# Shaping a minibinder against ClpS

A tyrosine stands out from a helix of the bacterial ATP-dependent Clp protease adapter protein ClpS, offering a broad ring for packing and a hydroxyl for hydrogen bonding. Across it lies our starting design, an 88-residue helical minibinder.

Target sequence: MSAQPWWRQYIGDVGEASRQSGDQVLERQEKKTKEPDQHQVVLLNDDYTTMEFVMDVLEHVFHKSPAEAYRIMLLVHTQGRGVCGVYTWEVAETKAAAVVAMAQQAGYPLRAVVEDV

Starting binder: GRPLPPKARRDFLEYLYFFRKAVGYVRELRRRMAEEGPDEDLEREEEALLELLEVMAALVEDIAEEYGSEEAAAAARAMRRVIERLRA

Predicted structure:
Amino acid sequence: MSAQPWWRQYIGDVGEASRQSGDQVLERQEKKTKEPDQHQVVLLNDDYTTMEFVMDVLEHVFHKSPAEAYRIMLLVHTQGRGVCGVYTWEVAETKAAAVVAMAQQAGYPLRAVVEDV
Amino acid sequence: GRPLPPKARRDFLEYLYFFRKAVGYVRELRRRMAEEGPDEDLEREEEALLELLEVMAALVEDIAEEYGSEEAAAAARAMRRVIERLRA
Repeated sequence: MSAQPWWRQYIGDVGEASRQSGDQVLERQEKKTKEPDQHQVVLLNDDYTTMEFVMDVLEHVFHKSPAEAYRIMLLVHTQGRGVCGVYTWEVAETKAAAVVAMAQQAGYPLRAVVEDV
Repeated sequence: GRPLPPKARRDFLEYLYFFRKAVGYVRELRRRMAEEGPDEDLEREEEALLELLEVMAALVEDIAEEYGSEEAAAAARAMRRVIERLRA
């Protein structure tokens, strides 16, 4: 008898169901201010939140393409933090709050902070 | 070989999982371009994904080296073979 390593199931060819973002309010930024209101949302690493959950957040809250989401997720994991995007203060705070709410609902301690650019 | 410590084992499994998903995305982008013709944005996305596959393989290689894990080393070699086939 030969045994296959358990990890081979993770390398096989697989199709993935796509997830669709439905948050239109977060994409309607007003450009009526007299100067740019530049704030970045940053995800912070922890030892409990899965990379899959971080990918879900990047796709659904920040509308990242697969490559952009993977890059940010790996930065969070390897460097401790990753910038998810730059927005007006109100939009940045709304997105950070959405991340925290999603994380709390899923039982993860994922943190998102808003920083001046 | 010795089992990986819990955190390293979790990282190893997640790198393999996301490697597989990213390979699927590369294949989907190629299928789309084969049917609709080349697209500069999709080509750029595909190359970025291929580079990230290489990063994930390197992270698994780092785990194999740090812990002396033959299991992780074998996985990394398999990942490298997949990347090679994708770039061929």

Every structure here is generated by a model, and every effect on binding is computed from those structures rather than measured.

The tyrosine is the target's Tyr70, met by binder Phe18 and Ala22 from helix 1 and Leu49 and Leu52 from helix 2. Each variant is made from, and compared with, the best design so far, called the template. Substitutions always refer to the binder.

## 1. p.Glu45Thr

Glu45, in binder helix 2, hydrogen-bonds to target Ser65 and the backbone of Ala67, against which it also rests. What happens with threonine here?

Prediction: The variant is predicted to bind more weakly. Thr45 only grazes target Ala67, and in the shifted pose binder Asp11 loses its hydrogen bond to target His77. Threonine is probably too short to reach glutamate's partners.

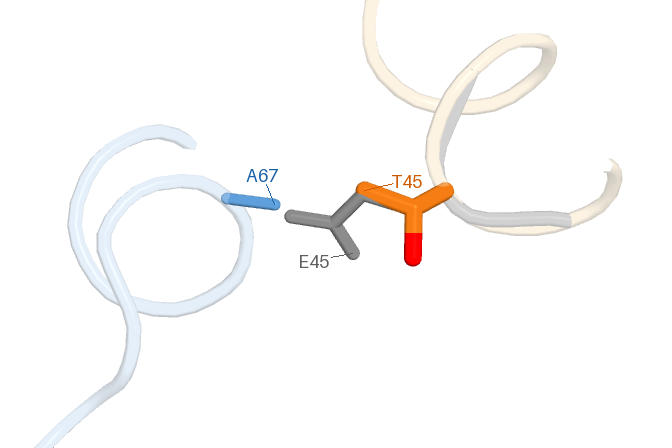
p.Glu45Thr near target Ala67, with the old binder overlaid on the new pose, the old side chain gray, the new one orange and the target blue. Only one of the repeated predictions is pictured each time, with dashes for its possible hydrogen bonds; the text counts only contacts that most of the models share.

## 2. p.Ala48Glu/p.Glu71Phe

Binder Ala48, in helix 2, brushes target Ala67 and Arg71, while binder Glu71, in helix 3, has no lasting contact. How do a new acid and a new aromatic ring fare?

Prediction: Predicted affinity falls, although Glu48 forms a salt bridge with target Arg71. That bridge may not repay the cost of fitting a larger residue, but Phe71, still off the interface, could also be responsible.

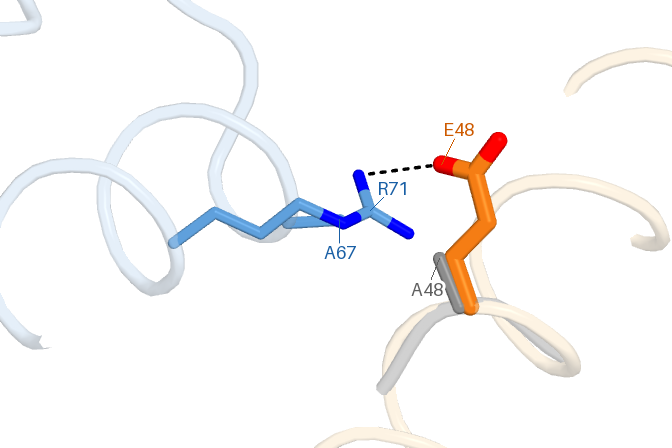
p.Ala48Glu beside target Ala67 and Arg71, with the old binder overlaid on the new pose.

## 3. p.Ala22Glu

The methyl group of binder Ala22, in helix 1, lies against target Tyr70. What does a longer, charged side chain do there?

Prediction: It is expected to reduce affinity. Glu22 still meets the tyrosine, while binder Met56 replaces Leu49 against the ring. A carboxylate plausibly gives up water here without finding a compensating charge.

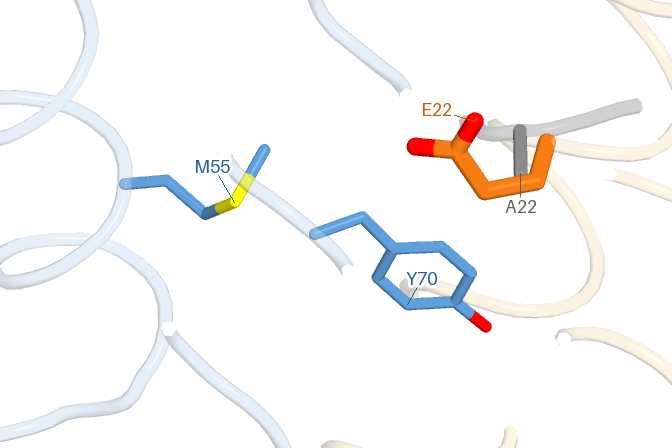
p.Ala22Glu with target Met55 and Tyr70.

## 4. p.Glu14Thr

Binder Glu14, in helix 1, leans on target Met51 and hydrogen-bonds to its backbone. How does threonine compare?

Prediction: The substitution is predicted to be tolerated, with no gain to carry forward. Thr14 keeps the packing but not the hydrogen bond. Binder Tyr15 reaches target Leu74 as binder Phe18 leaves target Glu52, so gains and losses may cancel.

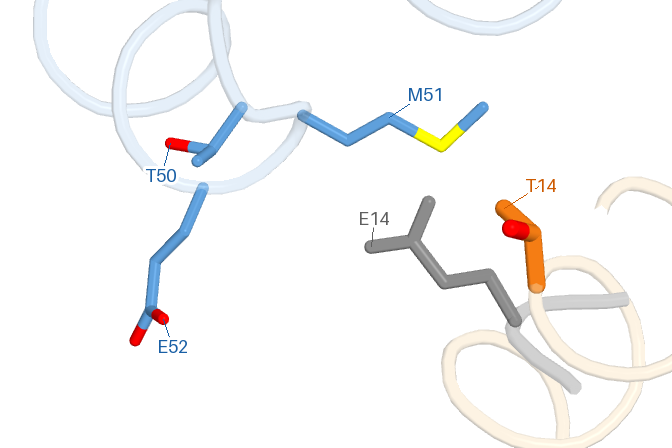
p.Glu14Thr with target Thr50, Met51 and Glu52.

## 5. p.Arg10Glu

From helix 1, binder Arg10 donates hydrogen bonds to the backbone of target Asp47 and Thr49. What follows from reversing its charge?

Prediction: Predicted affinity hardly moves, and the template stays. Glu10 has no persistent partner, which suggests that arginine's bonds are worth little, perhaps because water can replace them.

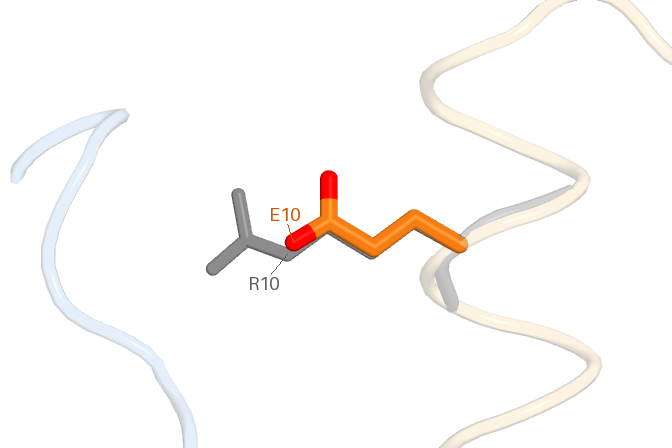
p.Arg10Glu, with the old binder overlaid on the new pose and no target residue near enough to draw.

## 6. p.Leu13His

Binder Leu13 sits in helix 1 without consistently touching ClpS. Does a polar ring change matters?

Prediction: The variant is predicted to bind about as tightly as the template and is not kept. His13 skims target Trp6, apparently too lightly to matter.

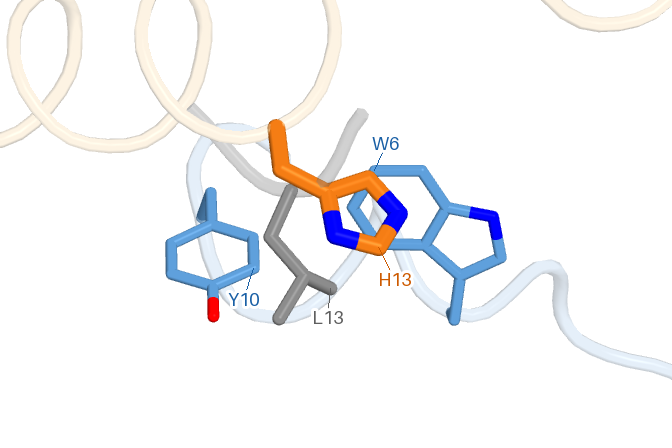
p.Leu13His with target Trp6 and Tyr10.

## 7. p.Ile83Val

Binder Ile83, in helix 3, lies away from the interface. What comes of shortening it by one carbon?

Prediction: Predicted affinity rises, and this variant becomes the template. Val83 is no more engaged, but the pose shifts: target Tyr70 gains a hydrogen bond to the backbone of binder Phe18 and meets binder Met56 instead of Leu49. The effect seems indirect, possibly passing through the packing of the binder's helices.

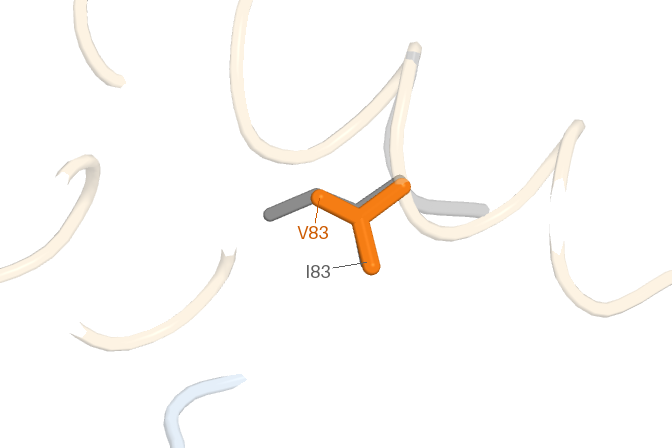
p.Ile83Val, with the old binder overlaid on the new pose and no target residue within drawing range.

## 8. p.Arg20Leu/p.Leu52Lys

Binder Arg20, in helix 1, has no regular target partner, whereas Leu52, in helix 2, rests against target Ala67 and Arg71. What if the first loses a positive charge and the second gains one?

Prediction: The pair is predicted to be severely damaging. The binder cannot be placed reliably, so no new contacts can be read. Lysine beside target Arg71 could bring repulsion and spoil nonpolar packing, though its effect cannot be separated from that of Leu20.

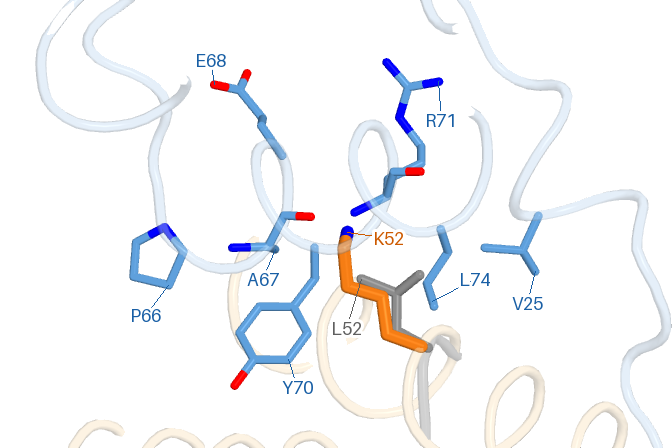
p.Leu52Lys, with the variant overlaid on the earlier pose, among target Val25, Pro66, Ala67, Glu68, Tyr70, Arg71 and Leu74.

## 9. p.Asp11Asn/p.Arg80Ile

Binder Asp11, in helix 1, hydrogen-bonds to target His77, and binder Arg80, in helix 3, makes no stable contact. What is the effect of neutralizing both?

Prediction: Together they are expected to reduce affinity. Asn11 keeps the histidine bond and Ile80 stays unengaged, but target Tyr70 loses its bond to binder Phe18 and its packing with binder Tyr25 and Met56, while regaining Leu49. That rearrangement may explain the loss, and either substitution could cause it.

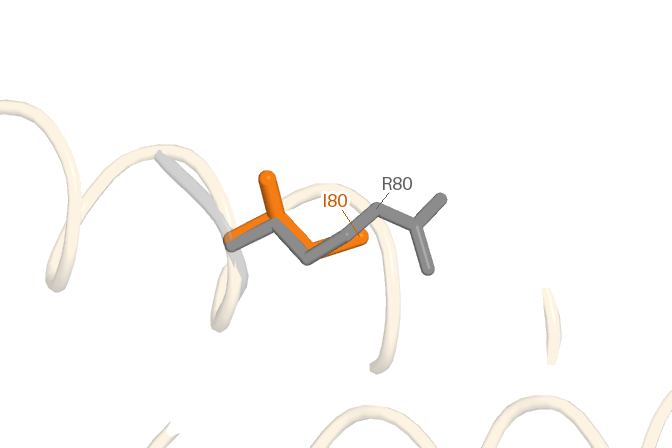
p.Arg80Ile, with the old binder overlaid on the new pose and no target residue close enough to show.

## 10. p.Phe18Tyr/p.Arg81Tyr

Binder Phe18 nestles among target Met51, Glu52, Met55, Tyr70 and Met73, while binder Arg81, in helix 3, is off the interface. How does tyrosine suit these positions?

Prediction: Predicted affinity falls sharply. Tyr18 hydrogen-bonds to the backbone of target Glu52 but loses target Met55, Met73 and the bond to Tyr70. Its hydroxyl may be unwelcome among the methionines, although binder Tyr81, which gains no contact, could contribute.

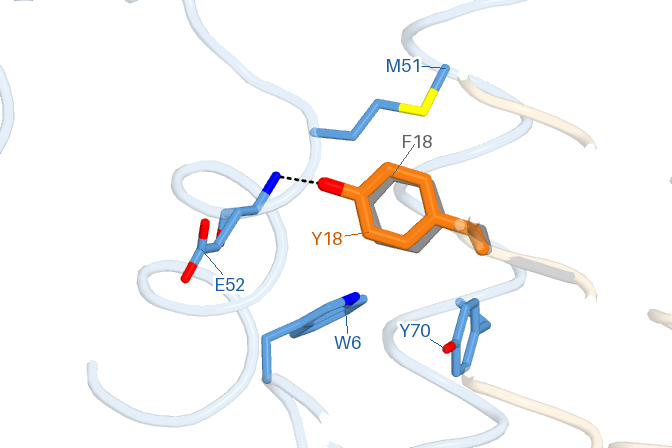
p.Phe18Tyr with target Trp6, Met51, Glu52 and Tyr70, the old binder overlaid on the new pose.

## 11. p.Leu42Pro/p.Leu52Ile

In binder helix 2, Leu42 has no sustained contact, and Leu52 lies against target Ala67 and Arg71. What do a proline and a leucine isomer bring?

Prediction: This variant is predicted to bind much more tightly and becomes the template. In the shifted pose, Ile52 sits against target Ala67 and Tyr70, while Pro42 stays clear of ClpS. Isoleucine's branching may fit this surface better, and proline may set the start of the helix, but neither can be credited alone.

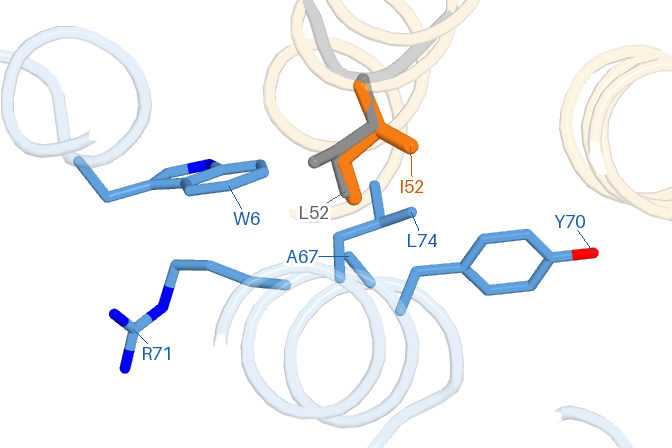
p.Leu52Ile with target Trp6, Ala67, Tyr70, Arg71 and Leu74, the old binder overlaid on the new pose.

## 12. p.Ala48Leu

Binder Ala48 now makes only glancing contact with target Ala67. What does more nonpolar bulk do?

Prediction: It is expected to reduce affinity greatly. Leu48 presses on target Tyr10 and Ala67, and binder Val55 reaches target Trp6, so the added contacts do not explain the loss. Since the Glu48 variant also fares poorly, a small residue here may let helix 2 seat properly.

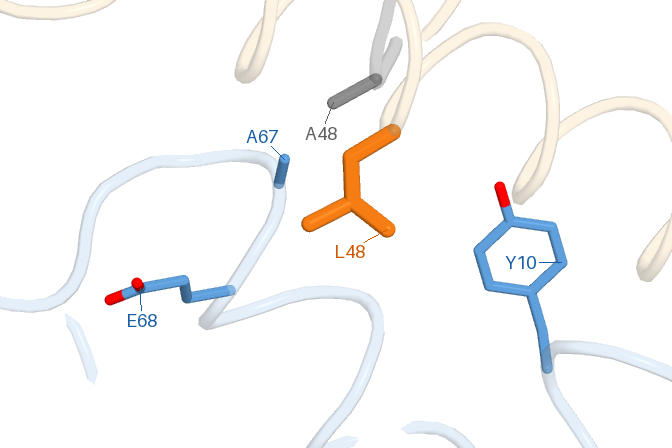
p.Ala48Leu with target Tyr10, Ala67 and Glu68.

## 13. p.Glu45Asp/p.Glu51Asn

Binder Glu45 still bonds to target Ser65 and the Ala67 backbone, while binder Glu51, further along helix 2, has no settled partner. What if both are shortened?

Prediction: The variant is predicted to bind more weakly. Asp45 loses both hydrogen bonds, although Asn51 gains one to target Tyr10 and helix 2 adds packing elsewhere. The substitutions are not separated, but the echo of Thr45 suggests that position 45 needs glutamate's reach.

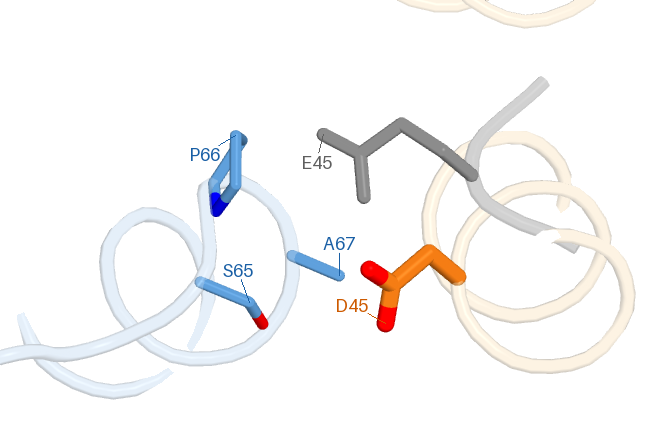
p.Glu45Asp with target Ser65, Pro66 and Ala67.

## 14. p.Phe18Leu

The ring of binder Phe18 touches target Met51, Glu52, Met55, Tyr70 and Met73. How does a smaller, aliphatic side chain fare?

Prediction: Leucine is predicted to be advantageous and joins the template. It retains target Met51 and Tyr70, including the hydrogen bond from its own backbone, and gives up the rest. Binder Asp11 and Glu14 gain contacts around target Thr50 and Met51, so leucine may let helix 1 settle better while keeping the position nonpolar.

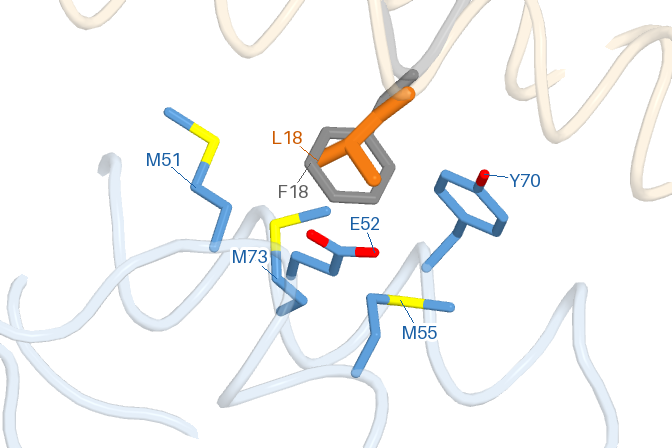
p.Phe18Leu among target Met51, Glu52, Met55, Tyr70 and Met73.

## 15. p.Val55Asp

Binder Val55, in helix 2, rests on target Trp7. What happens when it becomes an acid?

Prediction: Predicted affinity holds level, and the template keeps valine. Asp55 trades the tryptophan contact for a salt bridge with target Arg71, seemingly an even exchange.

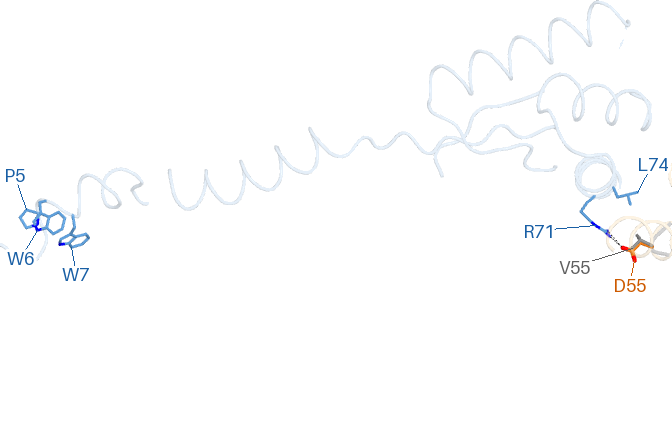
p.Val55Asp with target Pro5, Trp6, Trp7, Arg71 and Leu74.

## 16. p.Lys7Pro

Early in helix 1, binder Lys7 forms a salt bridge with target Asp47. How does proline do in its place?

Prediction: It is predicted to be tolerated but is not adopted. Pro7 makes no lasting contact. The bridge probably contributes little, and proline is often accepted in a helix's first turn.

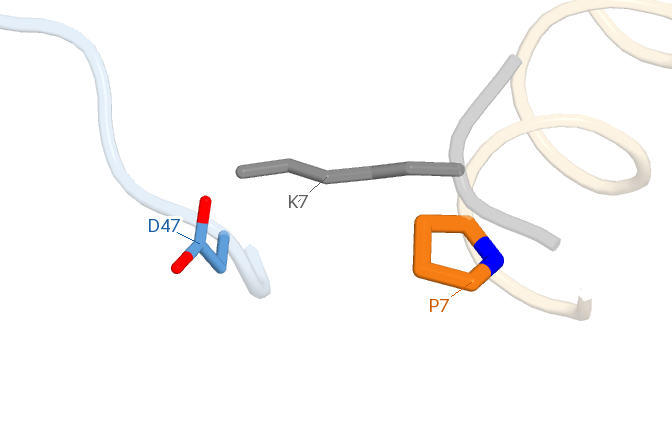
p.Lys7Pro beside target Asp47.

## 17. p.Glu14Ile/p.Tyr25Glu

In helix 1, binder Glu14 touches target Thr50 and Met51, bonding to the latter's backbone, and binder Tyr25 covers target Pro66 and Tyr70. What if one turns nonpolar and the other acidic?

Prediction: The variant is predicted to bind far more weakly. Ile14 meets target Met51 and His77 without the hydrogen bond, Glu25 retains only target Pro66, and binder Leu18 loses its bond to target Tyr70. The earlier tolerance of Thr14 casts suspicion on losing the Tyr25 ring, but isoleucine and the different template leave this uncertain.

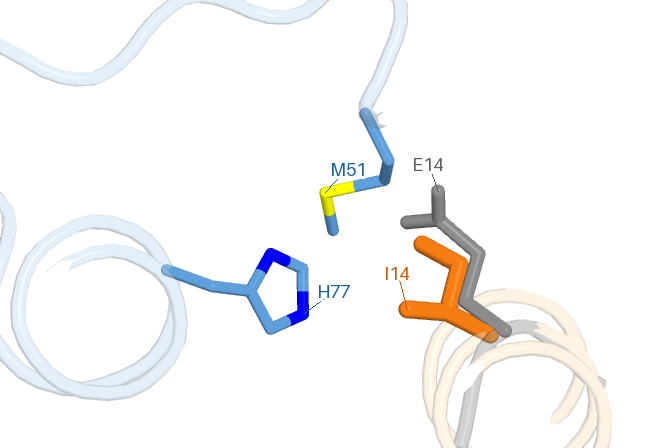
p.Glu14Ile with target Met51 and His77, the old binder overlaid on the new pose.

## 18. p.Arg10Asn

Binder Arg10 now hydrogen-bonds to the backbone of target Asp47 alone. What does a short, neutral amide do?

Prediction: Predicted affinity is essentially unchanged, so the template stands. Asn10 finds no regular partner, reinforcing the inference from Glu10 that this contact is dispensable.

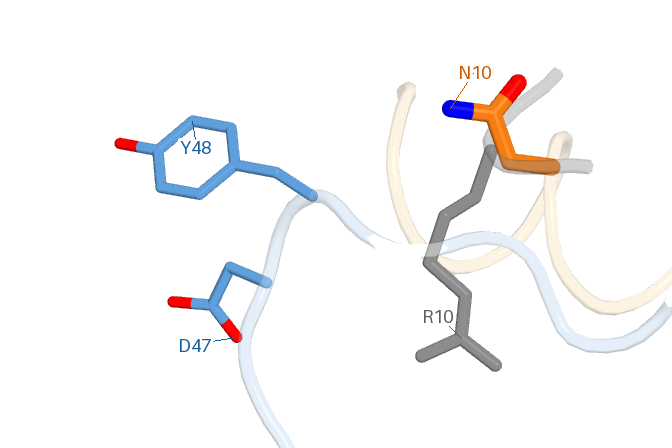
p.Arg10Asn with target Asp47 and Tyr48.

## What ClpS asks of a binder

The best design carries p.Phe18Leu/p.Leu42Pro/p.Leu52Ile/p.Ile83Val and is predicted to bind far more tightly than the start, with a confidently modelled interface.

Final binder: GRPLPPKARRDFLEYLYLFRKAVGYVRELRRRMAEEGPDEDPEREEEALLEILEVMAALVEDIAEEYGSEEAAAAARAMRRVVERLRA

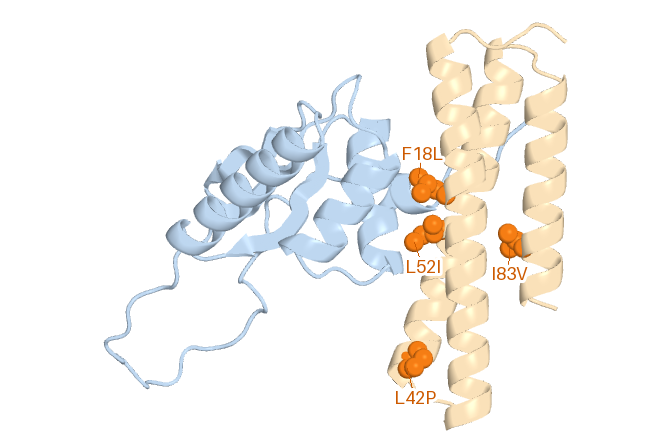
The final complex, with the target pale blue, the binder pale orange and side chains that differ from the start as orange spheres.

The predictions favor largely nonpolar packing around target Tyr70, supplied by binder Leu18, Ala22, Tyr25, Ile52 and Met56. At binder position 18, which also meets target Met51, leucine is preferred to phenylalanine. Ile52 is favored in company with Pro42, and Val83 appears to help from outside the interface.

Among polar contacts, they favor a full-length glutamate at binder position 45, reaching target Ser65 and Ala67. Binder Asp11 and Glu14 hold target His77 and Met51, though threonine is tolerated at 14 in the starting design. Binder positions 7, 10, 13 and 55 accept the replacements tried.

The predictions argue against bulk at binder position 48 and an acid at 22. With less certainty, because these substitutions come in pairs, they also disfavor tyrosine at 18, glutamate at 25 and lysine at 52. Overall, they favor side chains sized to let both helices settle around the target's tyrosine over those that simply add contacts.